The target was an LprI-like lysozyme inhibitor N-terminal domain-containing protein from Pseudomonadota, possibly represented here by a single domain. Its site was mostly helical, mixing aromatic and aliphatic side chains with polar and charged ones.

Target sequence: MNHNLIACLLAFTTLQALATETSQSCFDHAETQLAISLCSSADNQTADQELNSVYQAVLNKHANDKKFIENIKLAQRAWLKWRDAEMAAIYPEQKQAEFYGSSFAGCWSGQLATLTRERTLQLRKWLDGVEEGDICAGSIPFKTSDQP

The starting binder was a nanobody (VHH): QVQLQESGGGLVQAGGSLRLSCAASGRTFELYNMGWYRQAPGKEREFVATISRSGSTYYADSVKGRFTISRDNAKNTVYLQMNSLKPEDTAVYYCAASTIDFGLLRRALSYGGAYWGQGTQVTVSS

The two are predicted to dock like this:
């Protein structure tokens, strides 16, 4: 086993460990720009995991509504296009990472995590529901007595 | 969470062929860009090939013309067809998934934003 292979495996394991810690704990211990950037990358993965979980839950809960499923999938694909365009507007030179300096990786991941969590919140409506009697709800379910 | 499982690795003689598969869990596969990376003993993990969610492909210079990446969204699977294998192709091959373009992930030093499989060994004997 070569020294470089061992070093690569340790780096991969370290990234995995950071991805499983709470974002607050990671940032609380980060004392360098690099450590902050690694925390932001791990936090972005956490945000993506939450979005993926909520989106799958929406698909599962509404599986019998074929028209809704078709359209929410279209909406999610459109949101991905919007997300990428928004990131490109925030960082027009993102294809040239050297342009933005050493904080770029952390800032980029943080902005992406923010957009991702906003989408998760939007999708939660199809799980949590809205107040009963909302005549504008459409496909969004109403809250029930057995759901807080 | 997207879980990725590679298969199809093994021992093959130089000049031979292998087909790697990577199965993804869940109902979100169509949203992901997929990629193959490899790590040889004593070397850093290196890019091999990517295929976007829309089907666009990109290859490392060292594998162009020999390797082909493809995807089957109905089976939640990405493939790497490896032809004309050389001893220098010997490595552990890793599947990766991200909703973000892998070029941007590389430029942003944000590979923690991707999901990774456990890897499959490919060994090419002379």
């Amino acid at each position: 086993m070569n020294h470089n292979l061992i070093a690569c495996l340790l780096a991969f394991t370290t990234l995995q460990a950071l991805a499983t810690e709470t974002s607050q704990s990671c940032f609380d211990h980060a004392e360098t720009q690099l450590a902050i950037s690694l925390c932001s990358s791990a936090d972005n993965q956490t945000a993506d995991q939450e979005l993926n979980s909520v989106y799958q839950a929406v698909l599962n809960k509404h599986a019998n509504d074929k028209k809704f499923i078709e359209n929410i999938k279209l909406a999610q694909r459109a949101w991905l296009k919007w997300r990428d365009a928004e990131m490109a507007a925030i960082y027009p030179e993102q294809k040239q990472a050297e342009f933005y300096g050493s904080s770029f990786a952390g800032c980029w991941s943080g902005q992406l995590a923010t957009l991702t969590r906003e989408r998760t919140l939007q999708l939660r409506k199809w799980l949590d529901g809205v107040e009963e009697g909302d005549i504008c709800a459409g496909s969004i379910p109403f809250k029930t007595s057995d759901q807080p | 969470q997207v879980q990725l499982q590679e298969s199809g690795g093994g021992l093959v003689q130089a000049g031979g062929s292998l087909r790697l598969s990577c199965a993804a869990s869940g109902r979100t596969f169509e949203l992901y860009n997929m990629g193959w990376y490899r790590q040889a003993p004593g070397k850093e993990r290196e890019f091999v090939a990517t295929i976007s969610r829309s089907g666009s492909t990109y290859y490392a210079d060292s594998v162009k013309g020999r390797f082909t990446i493809s995807r089957d969204n109905a089976k939640n699977t990405v493939y790497l067809q490896m032809n004309s294998l050389k001893p220098e192709d010997t490595a552990v091959y890793y599947c990766a998934a991200s909703t973000i373009d892998f070029g941007l992930l590389r430029r942003a030093l944000s590979y923690g934003g991707a999901y990774w499989g456990q890897g499959t060994q490919v060994t090419v004997s002379s």

Numbering runs sequentially along each chain, not by an antibody scheme. At the start, CDR1 lay against target Tyr55, Arg77 and Leu80, CDR2 approached target Arg83, and CDR3 spread across target Gln45, Gln94 and Trp108. All structures and outcomes here were computed, and none was checked by experiment.

The first mutant, Glu30Gln+Leu104Phe, was a large predicted loss against the starting design. In CDR1, Glu30 had formed a salt bridge with target Arg77, while Leu104 in CDR3 had rested on target Gln94. The mutant could not be placed reliably. Removing the charge may have mattered, but its effect could not be separated from that of the bulkier ring.

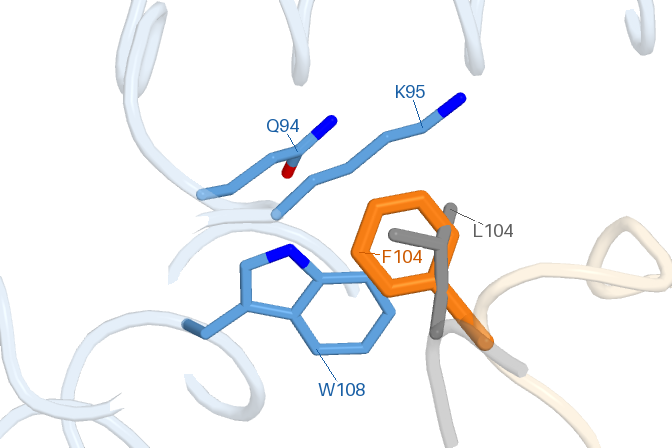
Leu104Phe near target Gln94, Lys95 and Trp108, with the old side chain gray, the new one orange and target residues blue. Each close-up shows one of several predicted models, with close polar atoms joined by dashes; the text follows the consensus of the predictions, so the two can differ.

Thr28Tyr+Glu30Tyr was far less likely to bind, by the model. Thr28 in CDR1 had hydrogen-bonded to target Asn52 and nestled against Tyr55 and Gln56. No dependable pose emerged, possibly because one tyrosine crowded that spot while the other removed the salt bridge.

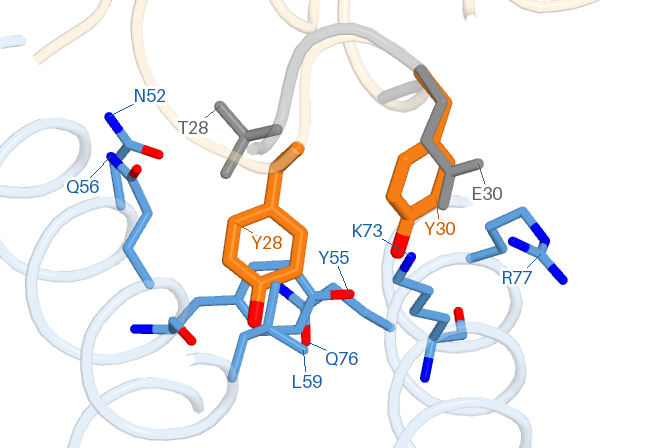
Thr28Tyr+Glu30Tyr laid onto the earlier pose, near target Asn52, Tyr55 and Arg77.

Thr99Tyr+Ser110Thr, both in CDR3, brought a large predicted loss. Thr99 had touched target Leu80 and hydrogen-bonded to Arg83 through both backbone and side chain, and Ser110 had bonded to target Ser109. The new placement was uncertain. Tyrosine's hydroxyl probably sat too far out to replace threonine's.

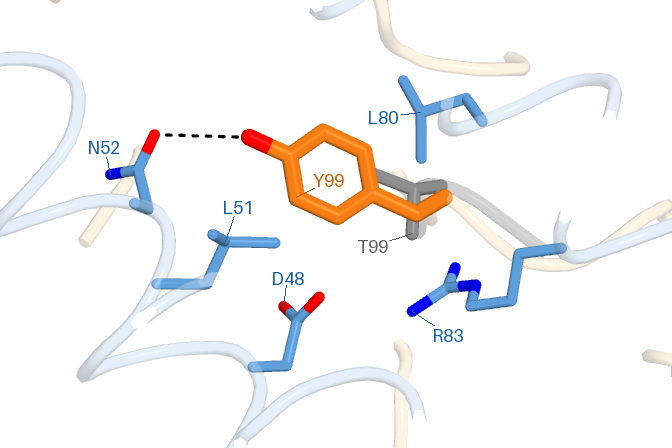
Thr99Tyr among target Asp48, Leu80 and Arg83.

With Thr99Trp+Leu104Gln, the model found binding much less likely and settled on no clear arrangement. Tryptophan removed the hydroxyl that had met target Arg83, and glutamine replaced a hydrophobic contact with target Gln94. Both aromatic substitutions at binder position 99 suggested limited room, though neither was tested alone.

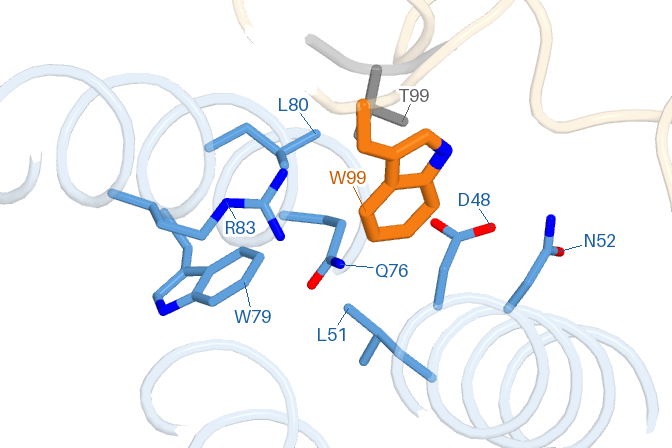
Thr99Trp beside target Trp79, Leu80 and Arg83.

Ile100Arg+Ser110Gly gave a large predicted loss. Ile100 in CDR3 had lain against target Trp108 and Leu112, a hydrophobic patch presumably ill suited to a charge, and glycine lacked the hydroxyl that had reached target Ser109. No trustworthy new contacts could be read.

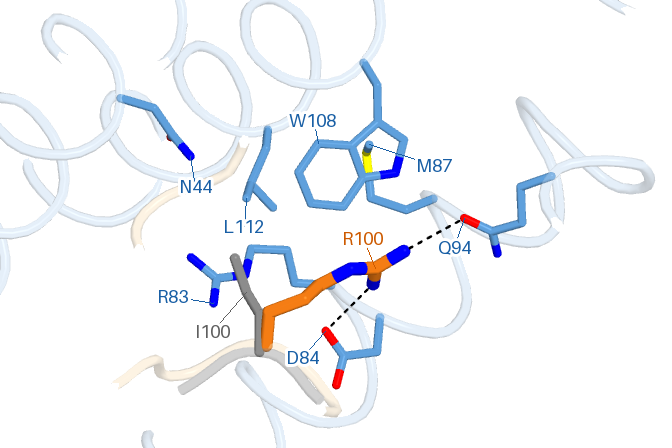
Ile100Arg near target Arg83, Trp108 and Leu112.

Arg107Val+Tyr111Leu, in CDR3, was a predicted gain and became the incumbent. Arg107 had leaned on target Lys95 and hydrogen-bonded to its backbone, whereas Val107 packed against Lys95 and Ala97. Tyr111 had only grazed target Leu15 and Ser41, and Leu111 made no lasting contact. Binder Gly112 lost its backbone bond to target Gln45. Removing a positive charge beside a lysine may have helped, but neither mutation could be credited alone.

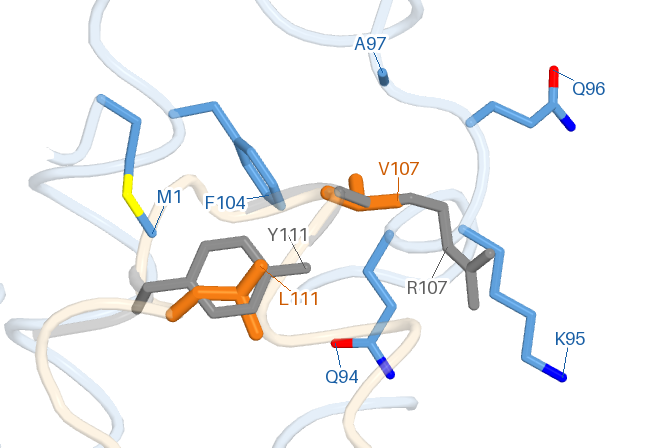
Arg107Val+Tyr111Leu with target Lys95, Ala97 and Phe104.

Ile100Gly+Val107Lys was, by the model, far less likely to bind than the new incumbent. Glycine removed the side chain facing target Trp108 and Leu112, while lysine returned a positive charge to the neighbourhood of target Lys95. Either could explain why the pose was unresolved.

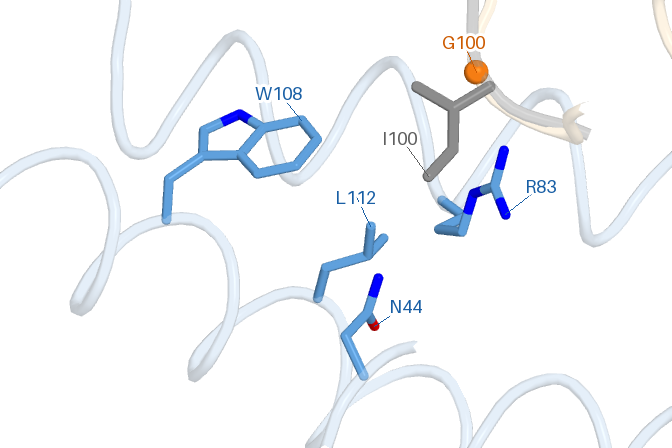
Ile100Gly laid onto the earlier pose, near target Arg83, Trp108 and Leu112.

Ala108Gly+Ser110Gly left the prediction about unchanged and was not kept. Ala108 in CDR3 had packed against target Trp108, while Gly108 merely brushed it and its neighbours. Binder position 110 now lacked a steady contact with either residue. Binder Leu109 gained contacts with target Ser41, Asn44 and Ser109, perhaps offsetting the missing methyl group.

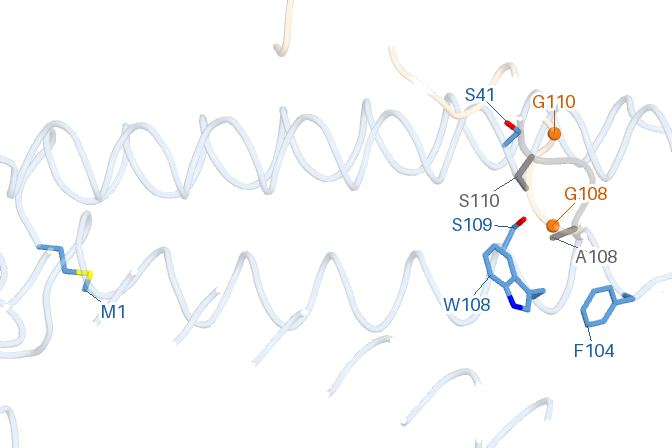
Ala108Gly+Ser110Gly beside target Ser41, Trp108 and Ser109.

Leu31Phe+Tyr32His, in CDR1, was more likely to bind, by the model, and both mutations were carried forward. Phe31 kept leucine's contacts with target Tyr55, Gln76 and Leu80 and added Arg77, suggesting that the broader ring filled this surface better. Tyr32 by then only skimmed target Asp48 and Asn52, and His32 skimmed just Asn52. Packing against target Gln56 passed from binder Thr28 to Arg27.

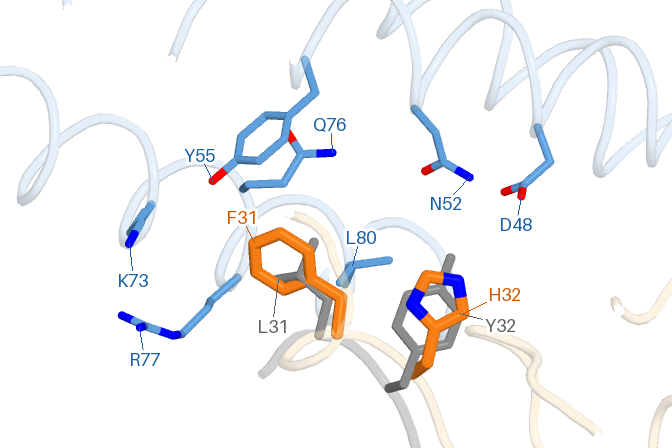
Leu31Phe+Tyr32His among target Asn52, Tyr55, Arg77 and Leu80.

Leu104Ile+Gly113Gln came out as a predicted loss. Ile104 retained leucine's contacts with target Gln94 and Trp108 and added Lys95. In CDR3, Gly113 had made a backbone hydrogen bond to target Ser41, and Gln113 bonded to Ser41, Asn44 and Ser109. These richer contacts did not explain the result.

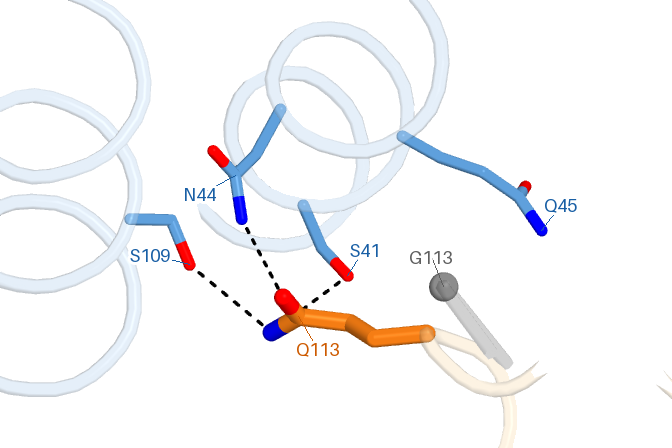
Gly113Gln near target Ser41, Asn44 and Ser109.

For Leu105Asp+Tyr115Thr, the predicted loss was large, with no reliable complex. Tyr115, at the end of CDR3, had covered target Gln45, Asp48 and Gln49 and hydrogen-bonded to Asp48 and Asn52. Threonine was probably too short to do the same. Binder Leu105 had no persistent contact in the incumbent, although a charge there might have disturbed the loop.

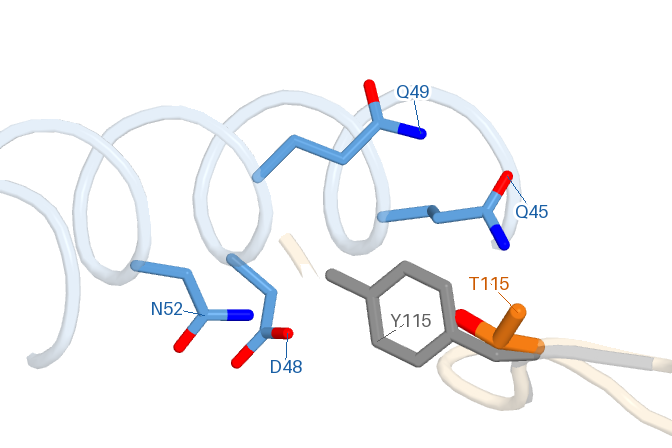
Tyr115Thr laid onto the earlier pose, beside target Gln45, Asp48, Gln49 and Asn52.

Arg53Ser+Ile100Tyr made binding much less likely in the model. Arg53 in CDR2, despite lying near target Arg83, had touched Leu80 and formed a salt bridge with Asp84, and Ser53 kept neither contact. Tyr100 met target Arg83, Trp108 and Leu112 as isoleucine had, but the binder shifted. Its Glu30 gained a salt bridge to target Lys73, while its Val107 and Ala108 lost packing and its Asp101 approached the like-charged target Asp84. Lost charge pairing or added bulk could have been responsible.

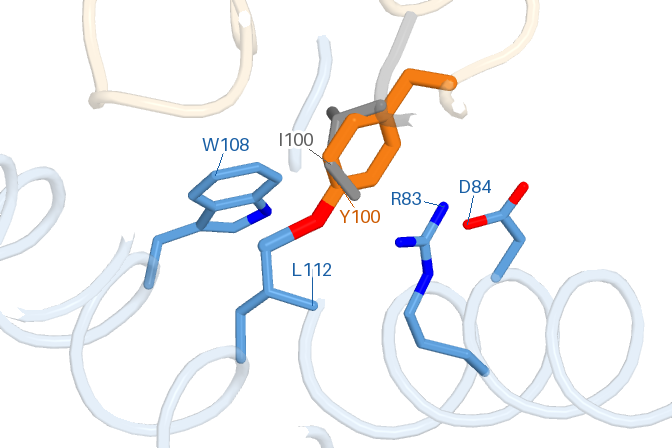
Ile100Tyr among target Arg83, Asp84, Trp108 and Leu112.

Phe31Leu+Leu105Val produced a predicted loss. Leu31 gave up the contact with target Arg77, and binder position 105 remained without a steady partner. Elsewhere, binder Thr99, Leu104 and Leu111 gained packing while Ala108 lost it. The result supported a role for the phenyl ring without isolating it.

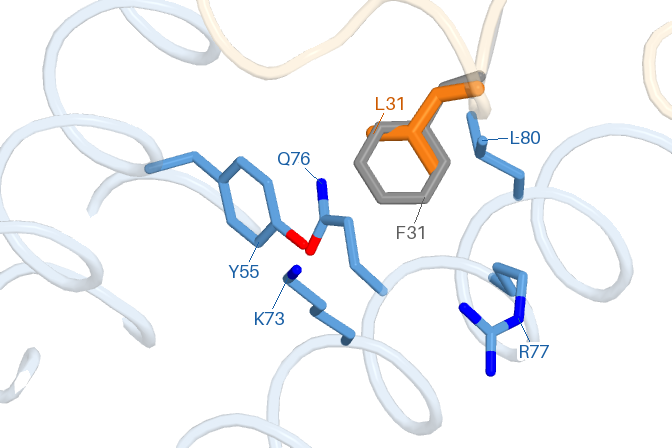
Phe31Leu beside target Tyr55, Gln76, Arg77 and Leu80.

The model rated Ile100Asp+Ala108Tyr far less likely to bind and could not position it with confidence. Both original residues had rested on target Trp108. Aspartate would bring a charge to that hydrophobic surface, and tyrosine might have crowded it.

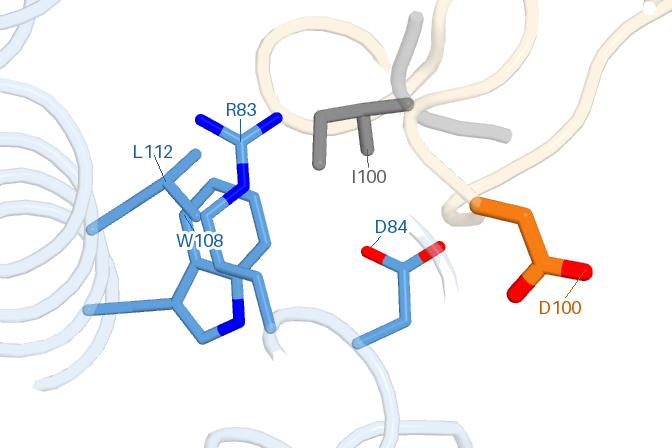
Ile100Asp near target Arg83, Asp84, Trp108 and Leu112.

Phe31Ile+Arg106Lys registered a large predicted loss. Ile31 reached target Tyr55, Gln76 and Leu80 but not Arg77, and neither residue at CDR3 position 106 held a contact. The pose moved, with binder Val107 trading target Ala97 for Trp108 and binder Ala108 leaving that tryptophan. A branched aliphatic side chain appeared to be a poor substitute for the flat ring.

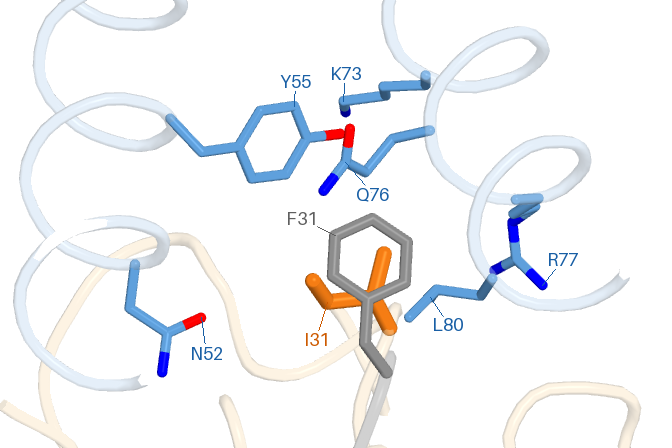
Phe31Ile among target Tyr55, Gln76, Arg77 and Leu80.

Glu30Gln+Ser110Asn was much less likely to bind, by the model, and yielded no credible pose. Because binder Ser110 had no stable contact, the lost salt bridge between Glu30 and target Arg77 was the likelier cause: glutamine has nearly glutamate's shape but lacks its charge.

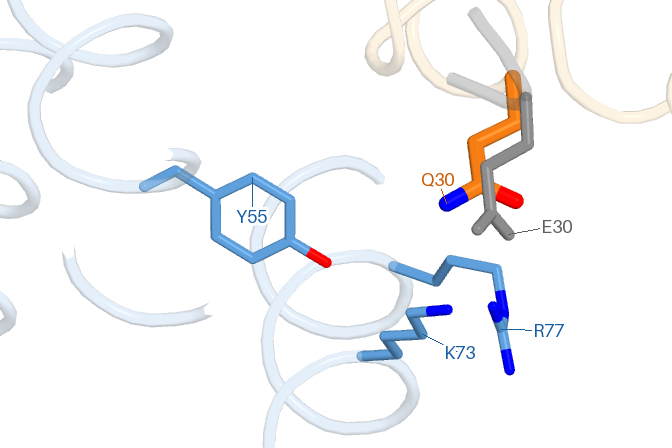
Glu30Gln near target Tyr55, Lys73 and Arg77.

Arg106Tyr+Ala108Met was predicted to be about level with the incumbent, which stayed. Binder position 106 still had no regular partner. Met108 kept alanine's contact with target Trp108 and extended to Gln94 and Ala105, and binder Leu104 picked up target Lys95. The extra packing brought no evident benefit.

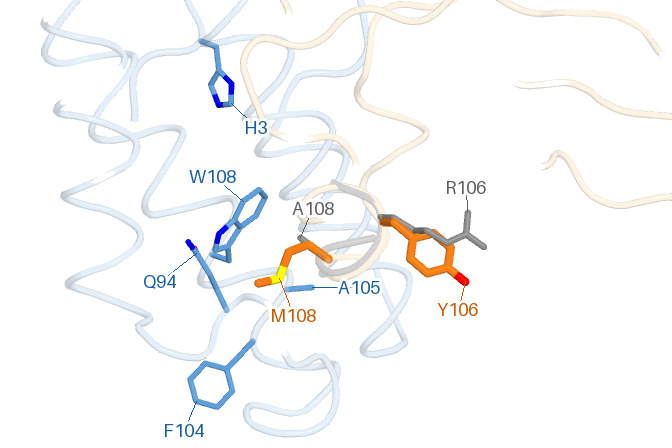
Arg106Tyr+Ala108Met with target Gln94, Ala105 and Trp108.

The best design overall carried Leu31Phe+Tyr32His+Arg107Val+Tyr111Leu. It was a large predicted gain over the start, with a confidently modelled interface.

Final sequence: QVQLQESGGGLVQAGGSLRLSCAASGRTFEFHNMGWYRQAPGKEREFVATISRSGSTYYADSVKGRFTISRDNAKNTVYLQMNSLKPEDTAVYYCAASTIDFGLLRVALSLGGAYWGQGTQVTVSS

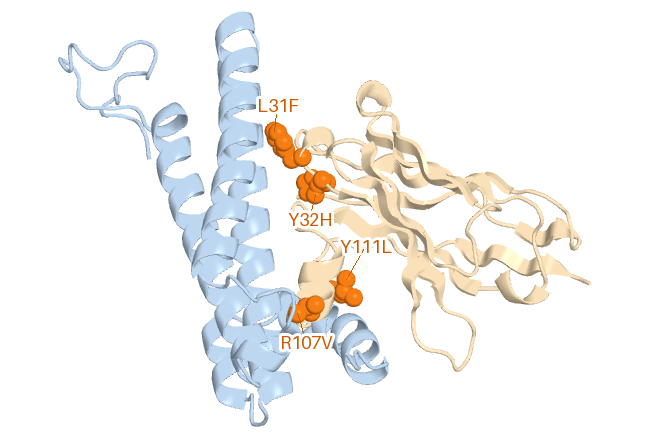
The final complex, with the target pale blue, the binder pale orange and the side chains changed from the start as orange spheres.

In CDR1, the predictions favored a negative charge at binder position 30, facing target Arg77, and phenylalanine at 31, spanning target Tyr55, Gln76, Arg77 and Leu80. In CDR3, they favored a small hydroxyl-bearing residue at 99 for target Arg83, a medium aliphatic one at 100 for target Trp108 and Leu112, and tyrosine at 115 for target Asp48 and Asn52. The preferred design also paired binder Arg53 with target Asp84, set a compact Thr28 against target Asn52 and placed a neutral Val107 by target Ala97. Binder position 108 tolerated both glycine and methionine.

Because mutations came in pairs, these preferences remained inferences. The predictions argued against neutralizing binder position 30, replacing the ring at 31 with an aliphatic side chain, putting large aromatics at 28 or 99, shortening 115, or giving 100 a charge, a ring or no side chain. Extra contacts alone did not ensure a predicted gain.